Mutating a minibinder against a Methanoculleus PBS lyase

The target is a PBS lyase from Methanoculleus, possibly just one domain of it: MPTIDEIDTMRDARDVDGLIRALADPDEFVRSQAALSLGTLADPRAEEPLARVKSEDPSASVREAAATAHRWVVGRLREIEATR

The starting design is a 93-residue minibinder: MTDEELIKEAKLLLLMIRNMLSKASSSDDPEAKKLRDSIKEEINNDDGTPKERFDFAEGILEEISKDSGDDPEKKEMIKEFKEIVKVYKKLAQ

Folding the sequences together gives this model.
């Protein structure tokens, strides 16, 4: 599917802003892919957008993907704080 | 659940597994790339039944489980994904 390749490209380029914008895509599968890619990068900028999508997205599948991704980001933030 | 809904859930699960493989592994790891490509092919496969798709996901998870368990977060995610497969396979029968 084209959306997998596009999201993979953004993830590989670490385009966090592009992935955050994709969280608002009308296609729920694109939103899920974007959420999971943000979780993979674990950039702190993704925490609030993922928390919002986890609670507010109309799609149960997207909310599930965002919850998983948000847990990955929060876990990484806790590791960083523990080394400070 | 309808077959359409089950297929959608299977594709989401496969995407989650694929992204987990990217999180812990370099994209240059040939074994991880082989698994990610196999998952991409399965997501794009229009001919499978819901049960066949969850069987494929189960096989992938078993392969990943054979890795050394040095990453407790990855091991917990694999366990969660296996439970999801178990639930959906019952629904897909």
């Amino acid at each position: 599917m084209p959306t997998i390749d596009e999201i993979d490209t953004m993830r590989d380029a670490r385009d966090v802003d592009g992935l955050i914008r994709a969280l608002a895509d009308p296609d729920e599968f694109v939103r899920s892919q974007a959420a999971l890619s943000l979780g993979t990068l674990a950039d702190p900028r993704a925490e609030e957008p993922l928390a919002r999508v986890k609670s507010e997205d109309p799609s149960a599948s997207v909310r599930e993907a965002a919850a998983t991704a948000h847990r990955w980001v929060v876990g990484r933030l806790r590791e960083i704080e523990a080394t400070r | 659940m309808t077959d359409e809904e089950l297929i959608k859930e299977a594709k989401l699960l496969l995407l989650m597994i694929r992204n987990m493989l990217s999180k812990a592994s370099s994209s240059d790891d040939p074994e991880a790339k082989k698994l990610r490509d196999s998952i991409k092919e399965e997501i794009n496969n229009d001919d499978g039944t819901p049960k066949e798709r969850f069987d494929f996901a189960e096989g992938i998870l078993e392969e990943i489980s054979k890795d050394s368990g040095d990453d407790p977060e990855k091991k917990e995610m694999i366990k969660e994904f296996k439970e999801i497969v178990k639930v959906y396979k019952k629904l897909a029968q």

Everything said here about structures and binding comes from computational prediction rather than measurement.

Q: Round 1 makes K23Y and M77F in the starting design, our first template. K23 in binder helix 1 rests against the target's T40, and M77 in helix 4 against its W72. What do aromatic rings do here?

A: Predicted affinity holds steady, so the template stays. Y23 keeps T40 and also reaches W72, while F77 takes over the methionine's contact. The extra packing brings no net benefit.

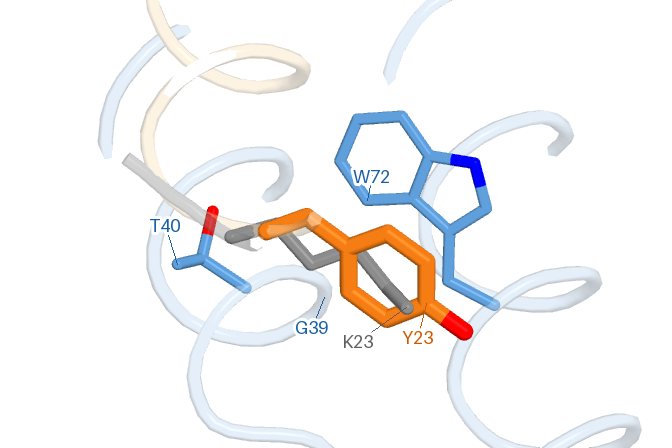
K23Y near the target's G39, T40 and W72, with the old side chain gray, the new one orange and target residues blue. Only one of the repeated predictions is pictured each time, with dashes for its possible hydrogen bonds; the text counts only contacts that most of the models share.

Q: E80 in binder helix 4 forms a salt bridge with the target's R71. What happens with E80W?

A: Predicted affinity decreases sharply, and the mutation is dropped. The variant has no reliable binding pose. A bulky, uncharged ring may be a poor match for this charged patch.

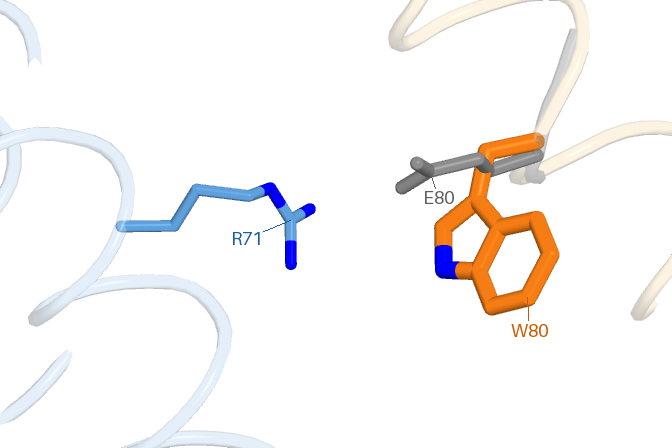
E80W beside the target's R71, with the variant laid onto the earlier pose.

Q: Round 3 combines L12I and K23Y in helix 1 with E80K. The old residues touch the target's S61, T40 and R71, respectively. How does the trio fare?

A: Predicted affinity increases, and all three enter the template. The pose shifts: I12 meets the target's E28 and F29 as well as S61, Y23 lies against W72, and K80 makes a salt bridge with E64. Broader packing and the new charge pair could both help, but no single mutation can be credited.

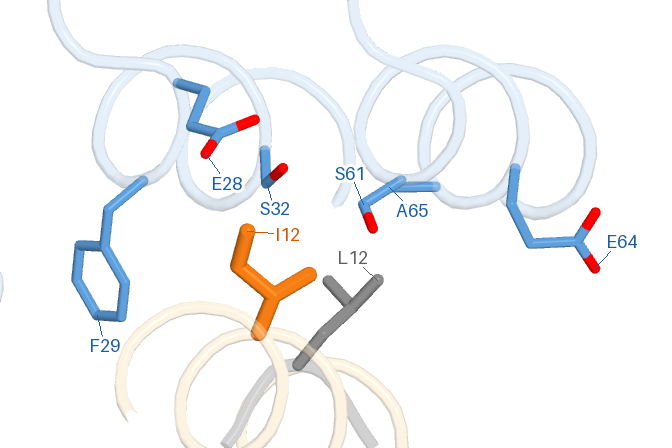
L12I among the target's E28, F29, S32, S61, E64 and A65.

Q: In binder helix 2, I43 sits against the target's I4 and F29, and N44 grazes I4. K80 pairs with the target's E64. What about I43M, N44M and K80H?

A: The set lowers predicted affinity and is discarded. M43 keeps I4 but loses F29, M44 only brushes I4 and D5, and H80 hydrogen-bonds to E64 in place of the salt bridge. Thinner packing or the loss of a full positive charge could be responsible.

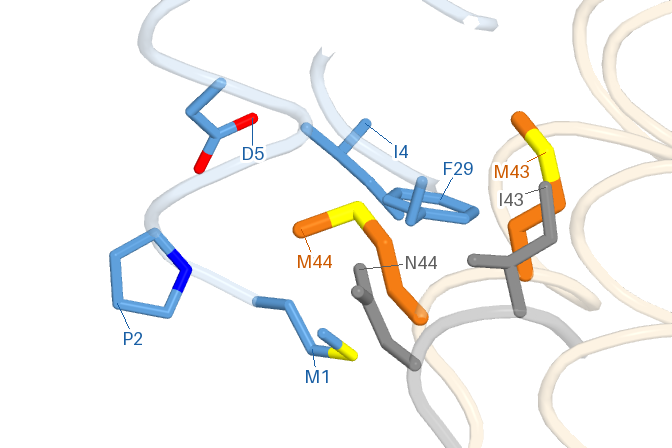
I43M and N44M near the target's I4, D5 and F29.

Q: Binder Y23 leans on the target's W72, while K40 in helix 2 touches its I4 and forms salt bridges with D5 and D8. How do Y23P and K40M do?

A: Predicted affinity decreases, leaving the template as it is. The binder adopts a different pose, in which neither new residue keeps a steady hold on the target. Proline tends to disrupt helices, and methionine cannot pair with aspartates, so either may contribute.

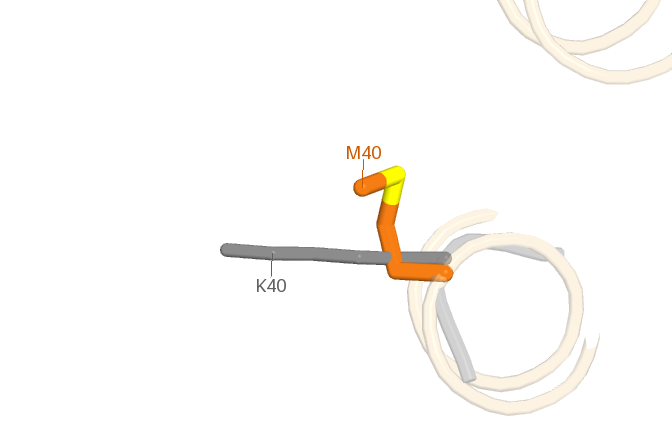
K40M, with the old binder laid onto the new pose and no target residue near enough to draw.

Q: L15 in binder helix 1 nestles against the target's F29, S32 and Q33. What does L15M do?

A: It brings a large decrease in predicted affinity and is not kept. No dependable pose emerges. Both side chains are hydrophobic, so the site may prefer leucine's compact, branched shape to a longer, more flexible chain.

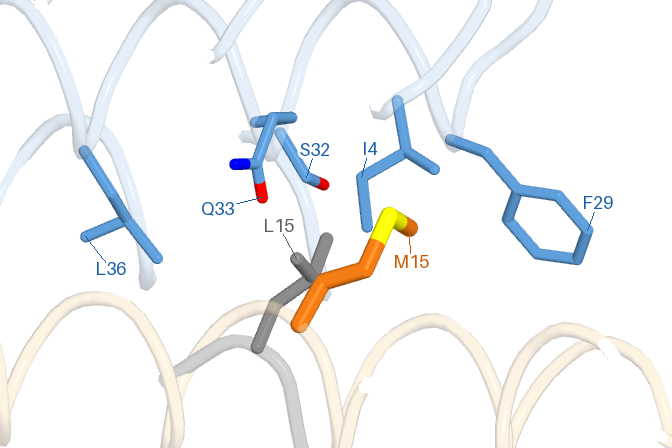
L15M among the target's I4, F29, S32, Q33 and L36.

Q: S22, further along binder helix 1, has no lasting contact with the target. What comes of S22I?

A: Predicted affinity increases, and I22 joins the template. It packs against the target's T40, as binder N19 now does too, although I12 loses F29 and N19 gives up a hydrogen bond to the backbone of L36. Isoleucine probably covers nonpolar surface on the threonine that serine was too small to reach.

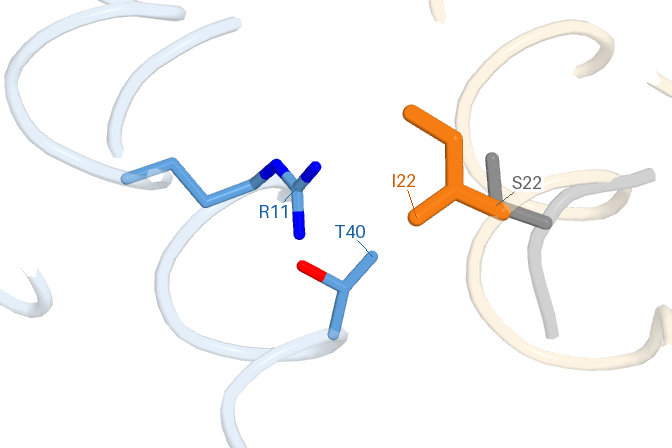
S22I near the target's R11 and T40.

Q: Round 8 tries L15A, Y23V and M77A. In the template, L15 touches the target's F29, S32, Q33 and L36, Y23 spans T40 and W72, and M77 also meets W72. What is the effect of smaller side chains?

A: Predicted affinity decreases steeply, and none is retained. A15 reaches only Q33 and A77 loses its hold, while V23 keeps the tyrosine's partners. Lost hydrophobic packing is the likely cause, though the mutations are not tested separately.

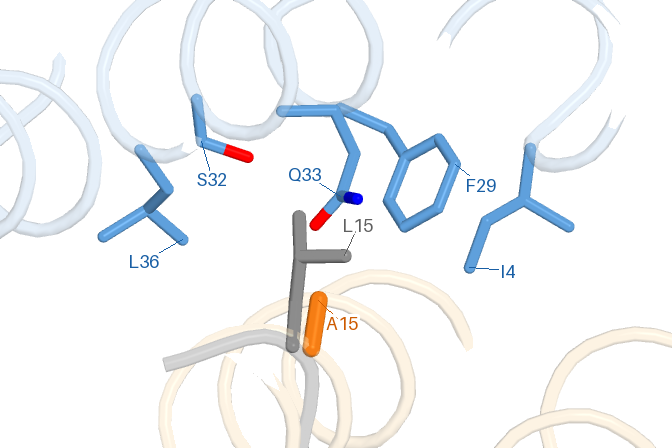
L15A facing the target's F29, S32, Q33 and L36.

Q: In binder helix 1, N19 contacts the target's L36, T40 and W72, and M20 also touches W72. What happens with N19V and M20Y?

A: The pair decreases predicted affinity, so the template stands. V19 keeps L36 and W72 but loses T40, Y20 stays on W72, and binder K40 loses its salt bridge to the target's D8. These substitutions may unsettle the fit beyond their immediate neighbors.

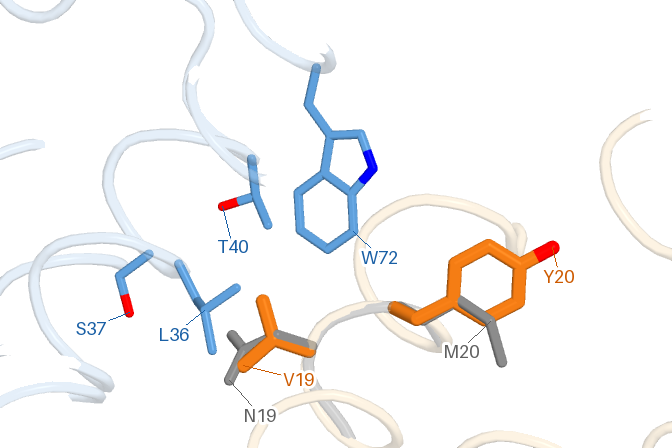
N19V and M20Y near the target's L36, S37, T40 and W72.

Q: Binder M77 still lies against the target's W72. What does M77F do by itself?

A: Predicted affinity is essentially unchanged, and methionine stays. F77 makes no consistent target contact, while binder I22 picks up the target's R11. This suggests that the contact from 77 to W72 is not critical on its own.

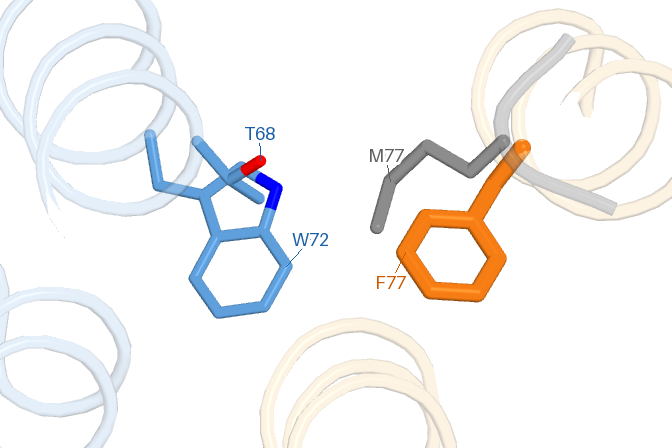
M77F near the target's T68 and W72.

Q: Round 11 brings R18E, M20A and R36P. R18 in binder helix 1 touches the target's I4 and forms a salt bridge with D8, M20 meets W72, and R36 in helix 2 has no steady partner on the target. What is the result?

A: Predicted affinity decreases, and the set is left behind. E18 loses hold of the target, A20 still touches W72, and P36 makes no lasting contact. Glutamate may be repelled by D8, and proline could also distort helix 2.

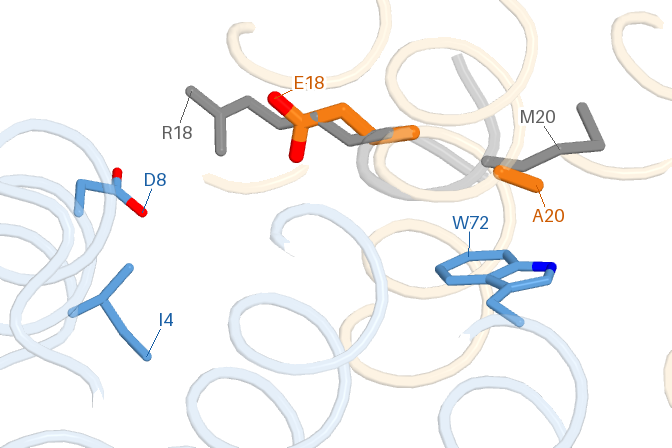
R18E and M20A with the target's I4, D8 and W72.

Q: Binder N19 and Y23 both touch the target's T40 and W72, and N19 also reaches L36. How do N19K and Y23H fare?

A: There is a large decrease in predicted affinity, so neither is kept. With no trustworthy pose, there are no new contacts to inspect. A charged lysine and a more polar ring may suit this fairly hydrophobic surface badly.

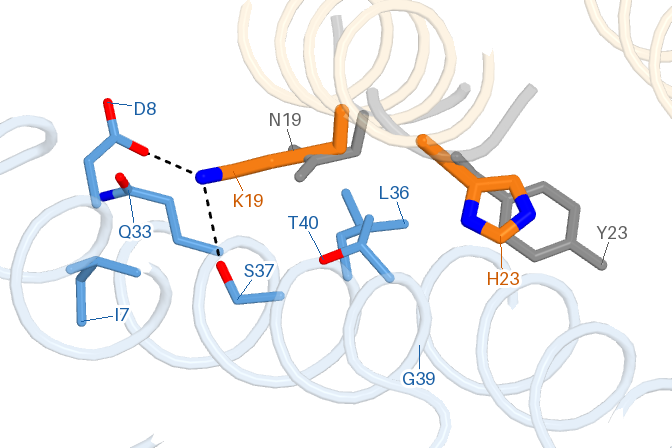
N19K and Y23H near the target's Q33, L36, S37, G39 and T40.

Q: What about R18N, Y23L and K40D? Binder R18 and K40 both touch the target's I4 and pair with D8, K40 also pairs with D5, and Y23 covers T40 and W72.

A: Predicted affinity decreases heavily, and the template is retained. The complex has no convincing pose. Removing positive charges and placing an aspartate opposite the target's aspartates is a plausible cause, though Y23L may share the blame.

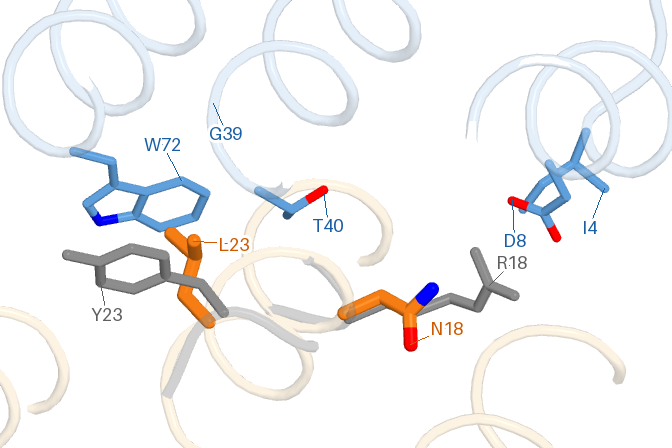
Y23L and R18N near the target's I4, D8, T40 and W72, with the variant laid onto the earlier pose.

Q: E9 in binder helix 1 hydrogen-bonds to the target's S61 and sits near the like-charged E28. What does E9R change?

A: Predicted affinity stays level, so E9 remains. R9 keeps the hydrogen bond and removes the like-charge pairing, but forms no salt bridge. Charge seems to matter little here.

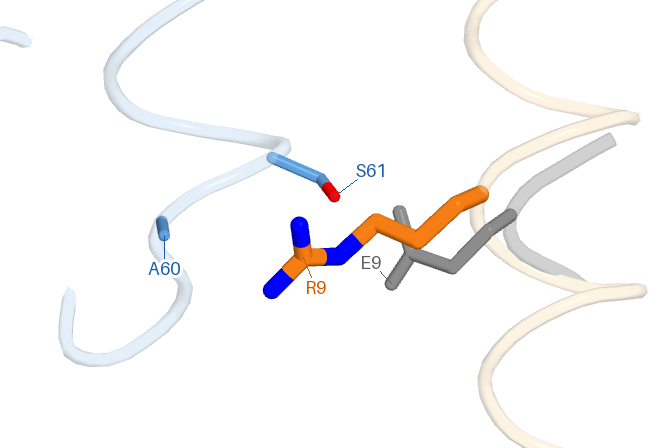
E9R beside the target's A60 and S61.

Q: A24 in binder helix 1 has no steady contact with the target. How does A24F do?

A: Predicted affinity increases, and F24 is carried forward. The ring only skims the target's W72. Elsewhere, binder I12 regains F29, while L15 loses S32 and L36, and R18 loses I4. These contacts do not clearly explain the gain.

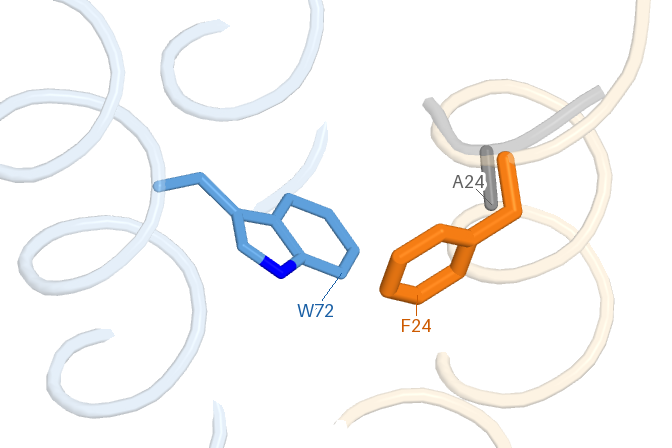
A24F near the target's W72.

Q: In this template, binder L15 touches the target's F29 and Q33. What does L15M do now?

A: Predicted affinity decreases, and leucine stays. M15 reaches S32 and L36 as well, but binder I12 loses F29. Touching more residues need not mean fitting better, and methionine's flexibility may carry a cost.

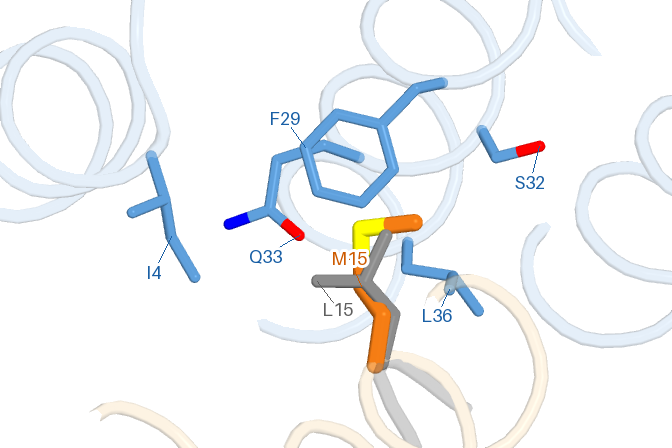
L15M beside the target's F29, S32, Q33 and L36.

Q: Round 17 pairs N44K with Q93N. Binder N44 just brushes the target's I4, and Q93, at the end of the chain, has no steady target contact. What happens?

A: Predicted affinity increases, and both join the template. K44 packs against I4 and forms a salt bridge with D5, while N93 still has no lasting contact. Lysine suits this spot, with a nonpolar stem for the isoleucine and a charged tip for the aspartate. It is the likelier contributor, though it is not tested alone.

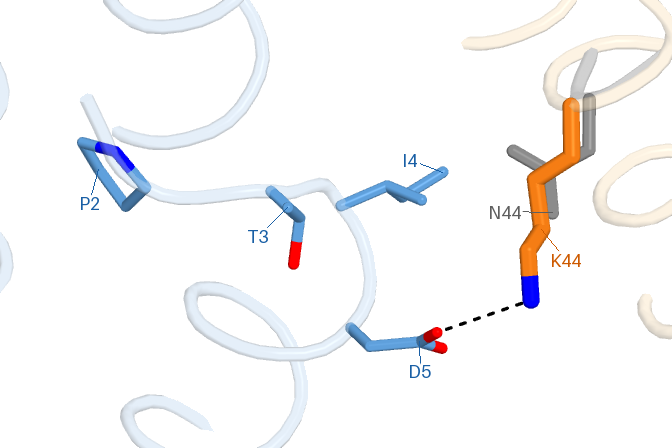
N44K near the target's P2, T3, I4 and D5.

Q: Binder L15 now meets the target's F29, S32 and Q33. How does L15M fare on this template?

A: Once again predicted affinity decreases, and the mutation is dropped. M15 keeps F29 and Q33 but misses S32, and binder I12 loses the target's E28. Methionine's contacts vary between templates, yet it trails leucine each time, which points to a preference for leucine's shape.

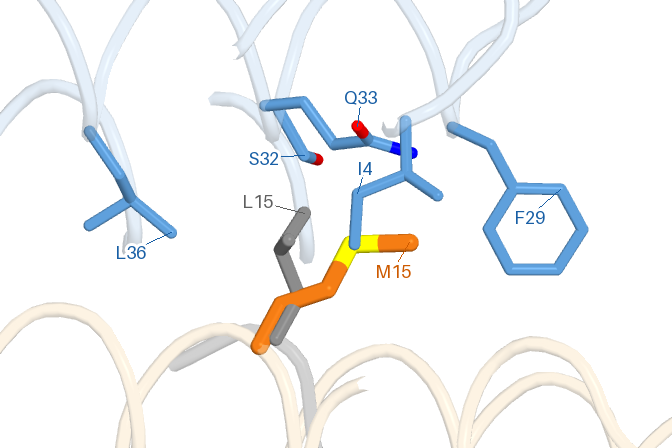
L15M with the target's I4, F29, S32, Q33 and L36.

Q: Binder I43 rests on the target's I4 and F29, and M77 on W72. What do I43V and M77L do?

A: Predicted affinity decreases markedly, so the template is kept. V43 loses F29 and hardly reaches I4, whereas L77 still packs against W72. The shorter side chain at 43 is the stronger suspect, although the pair cannot be separated.

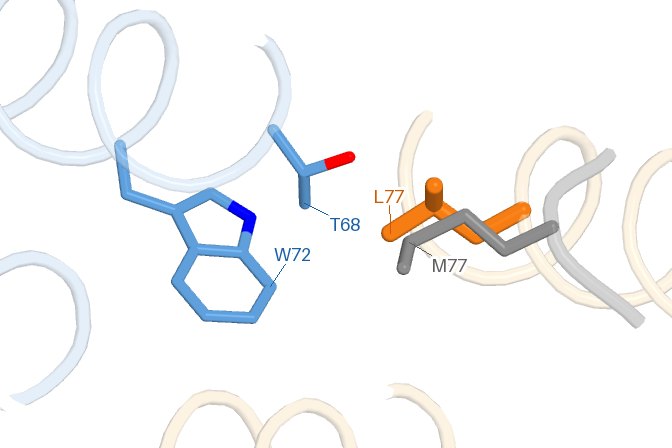
M77L near the target's T68 and W72.

The best design overall comes from round 17 and carries L12I, S22I, K23Y, A24F, N44K, E80K and Q93N. Its interface is confidently modelled, and its predicted affinity is far higher than that of the start.

Its sequence is: MTDEELIKEAKILLLMIRNMLIYFSSSDDPEAKKLRDSIKEEIKNDDGTPKERFDFAEGILEEISKDSGDDPEKKEMIKKFKEIVKVYKKLAN

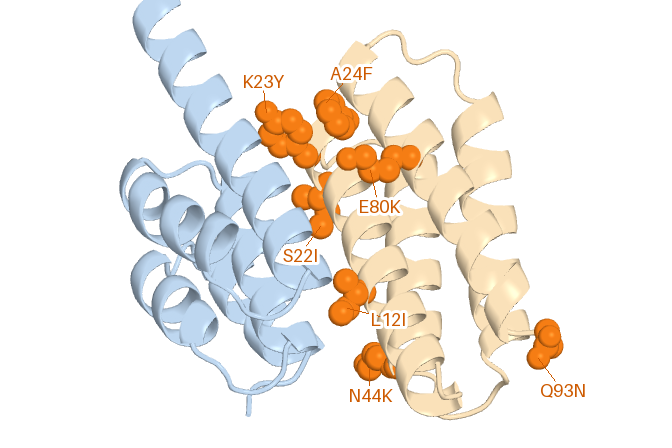
The final complex, with the target pale blue, the binder pale orange and side chains that differ from the start as orange spheres.

The predictions favor a binder that surrounds the target's F29 with branched hydrophobic side chains: I12, L15 and I43. Further along helix 1, they favor N19 against the target's L36 and T40, isoleucine at 22 against T40, and Y23 across T40 and W72, with M16 also covering L36. Phenylalanine at 24 helps for reasons that remain unclear.

Around this packing, the favored design meets the target's acidic residues with positive charges: binder K8 with E28, R18 and K40 with D8, K40 and K44 with D5, and K80 with E64. Binder E73 pairs with the target's R71. There appears to be some freedom at 9, which tolerates arginine, and at 77, which tolerates phenylalanine.

The predictions argue most directly against methionine at 15 and tryptophan at 80. On the weaker evidence of combined mutations, they also discourage shrinking 15 or 43, replacing N19, putting proline in the helices, and placing neutral or acidic side chains at 18 and 40, opposite the target's aspartates.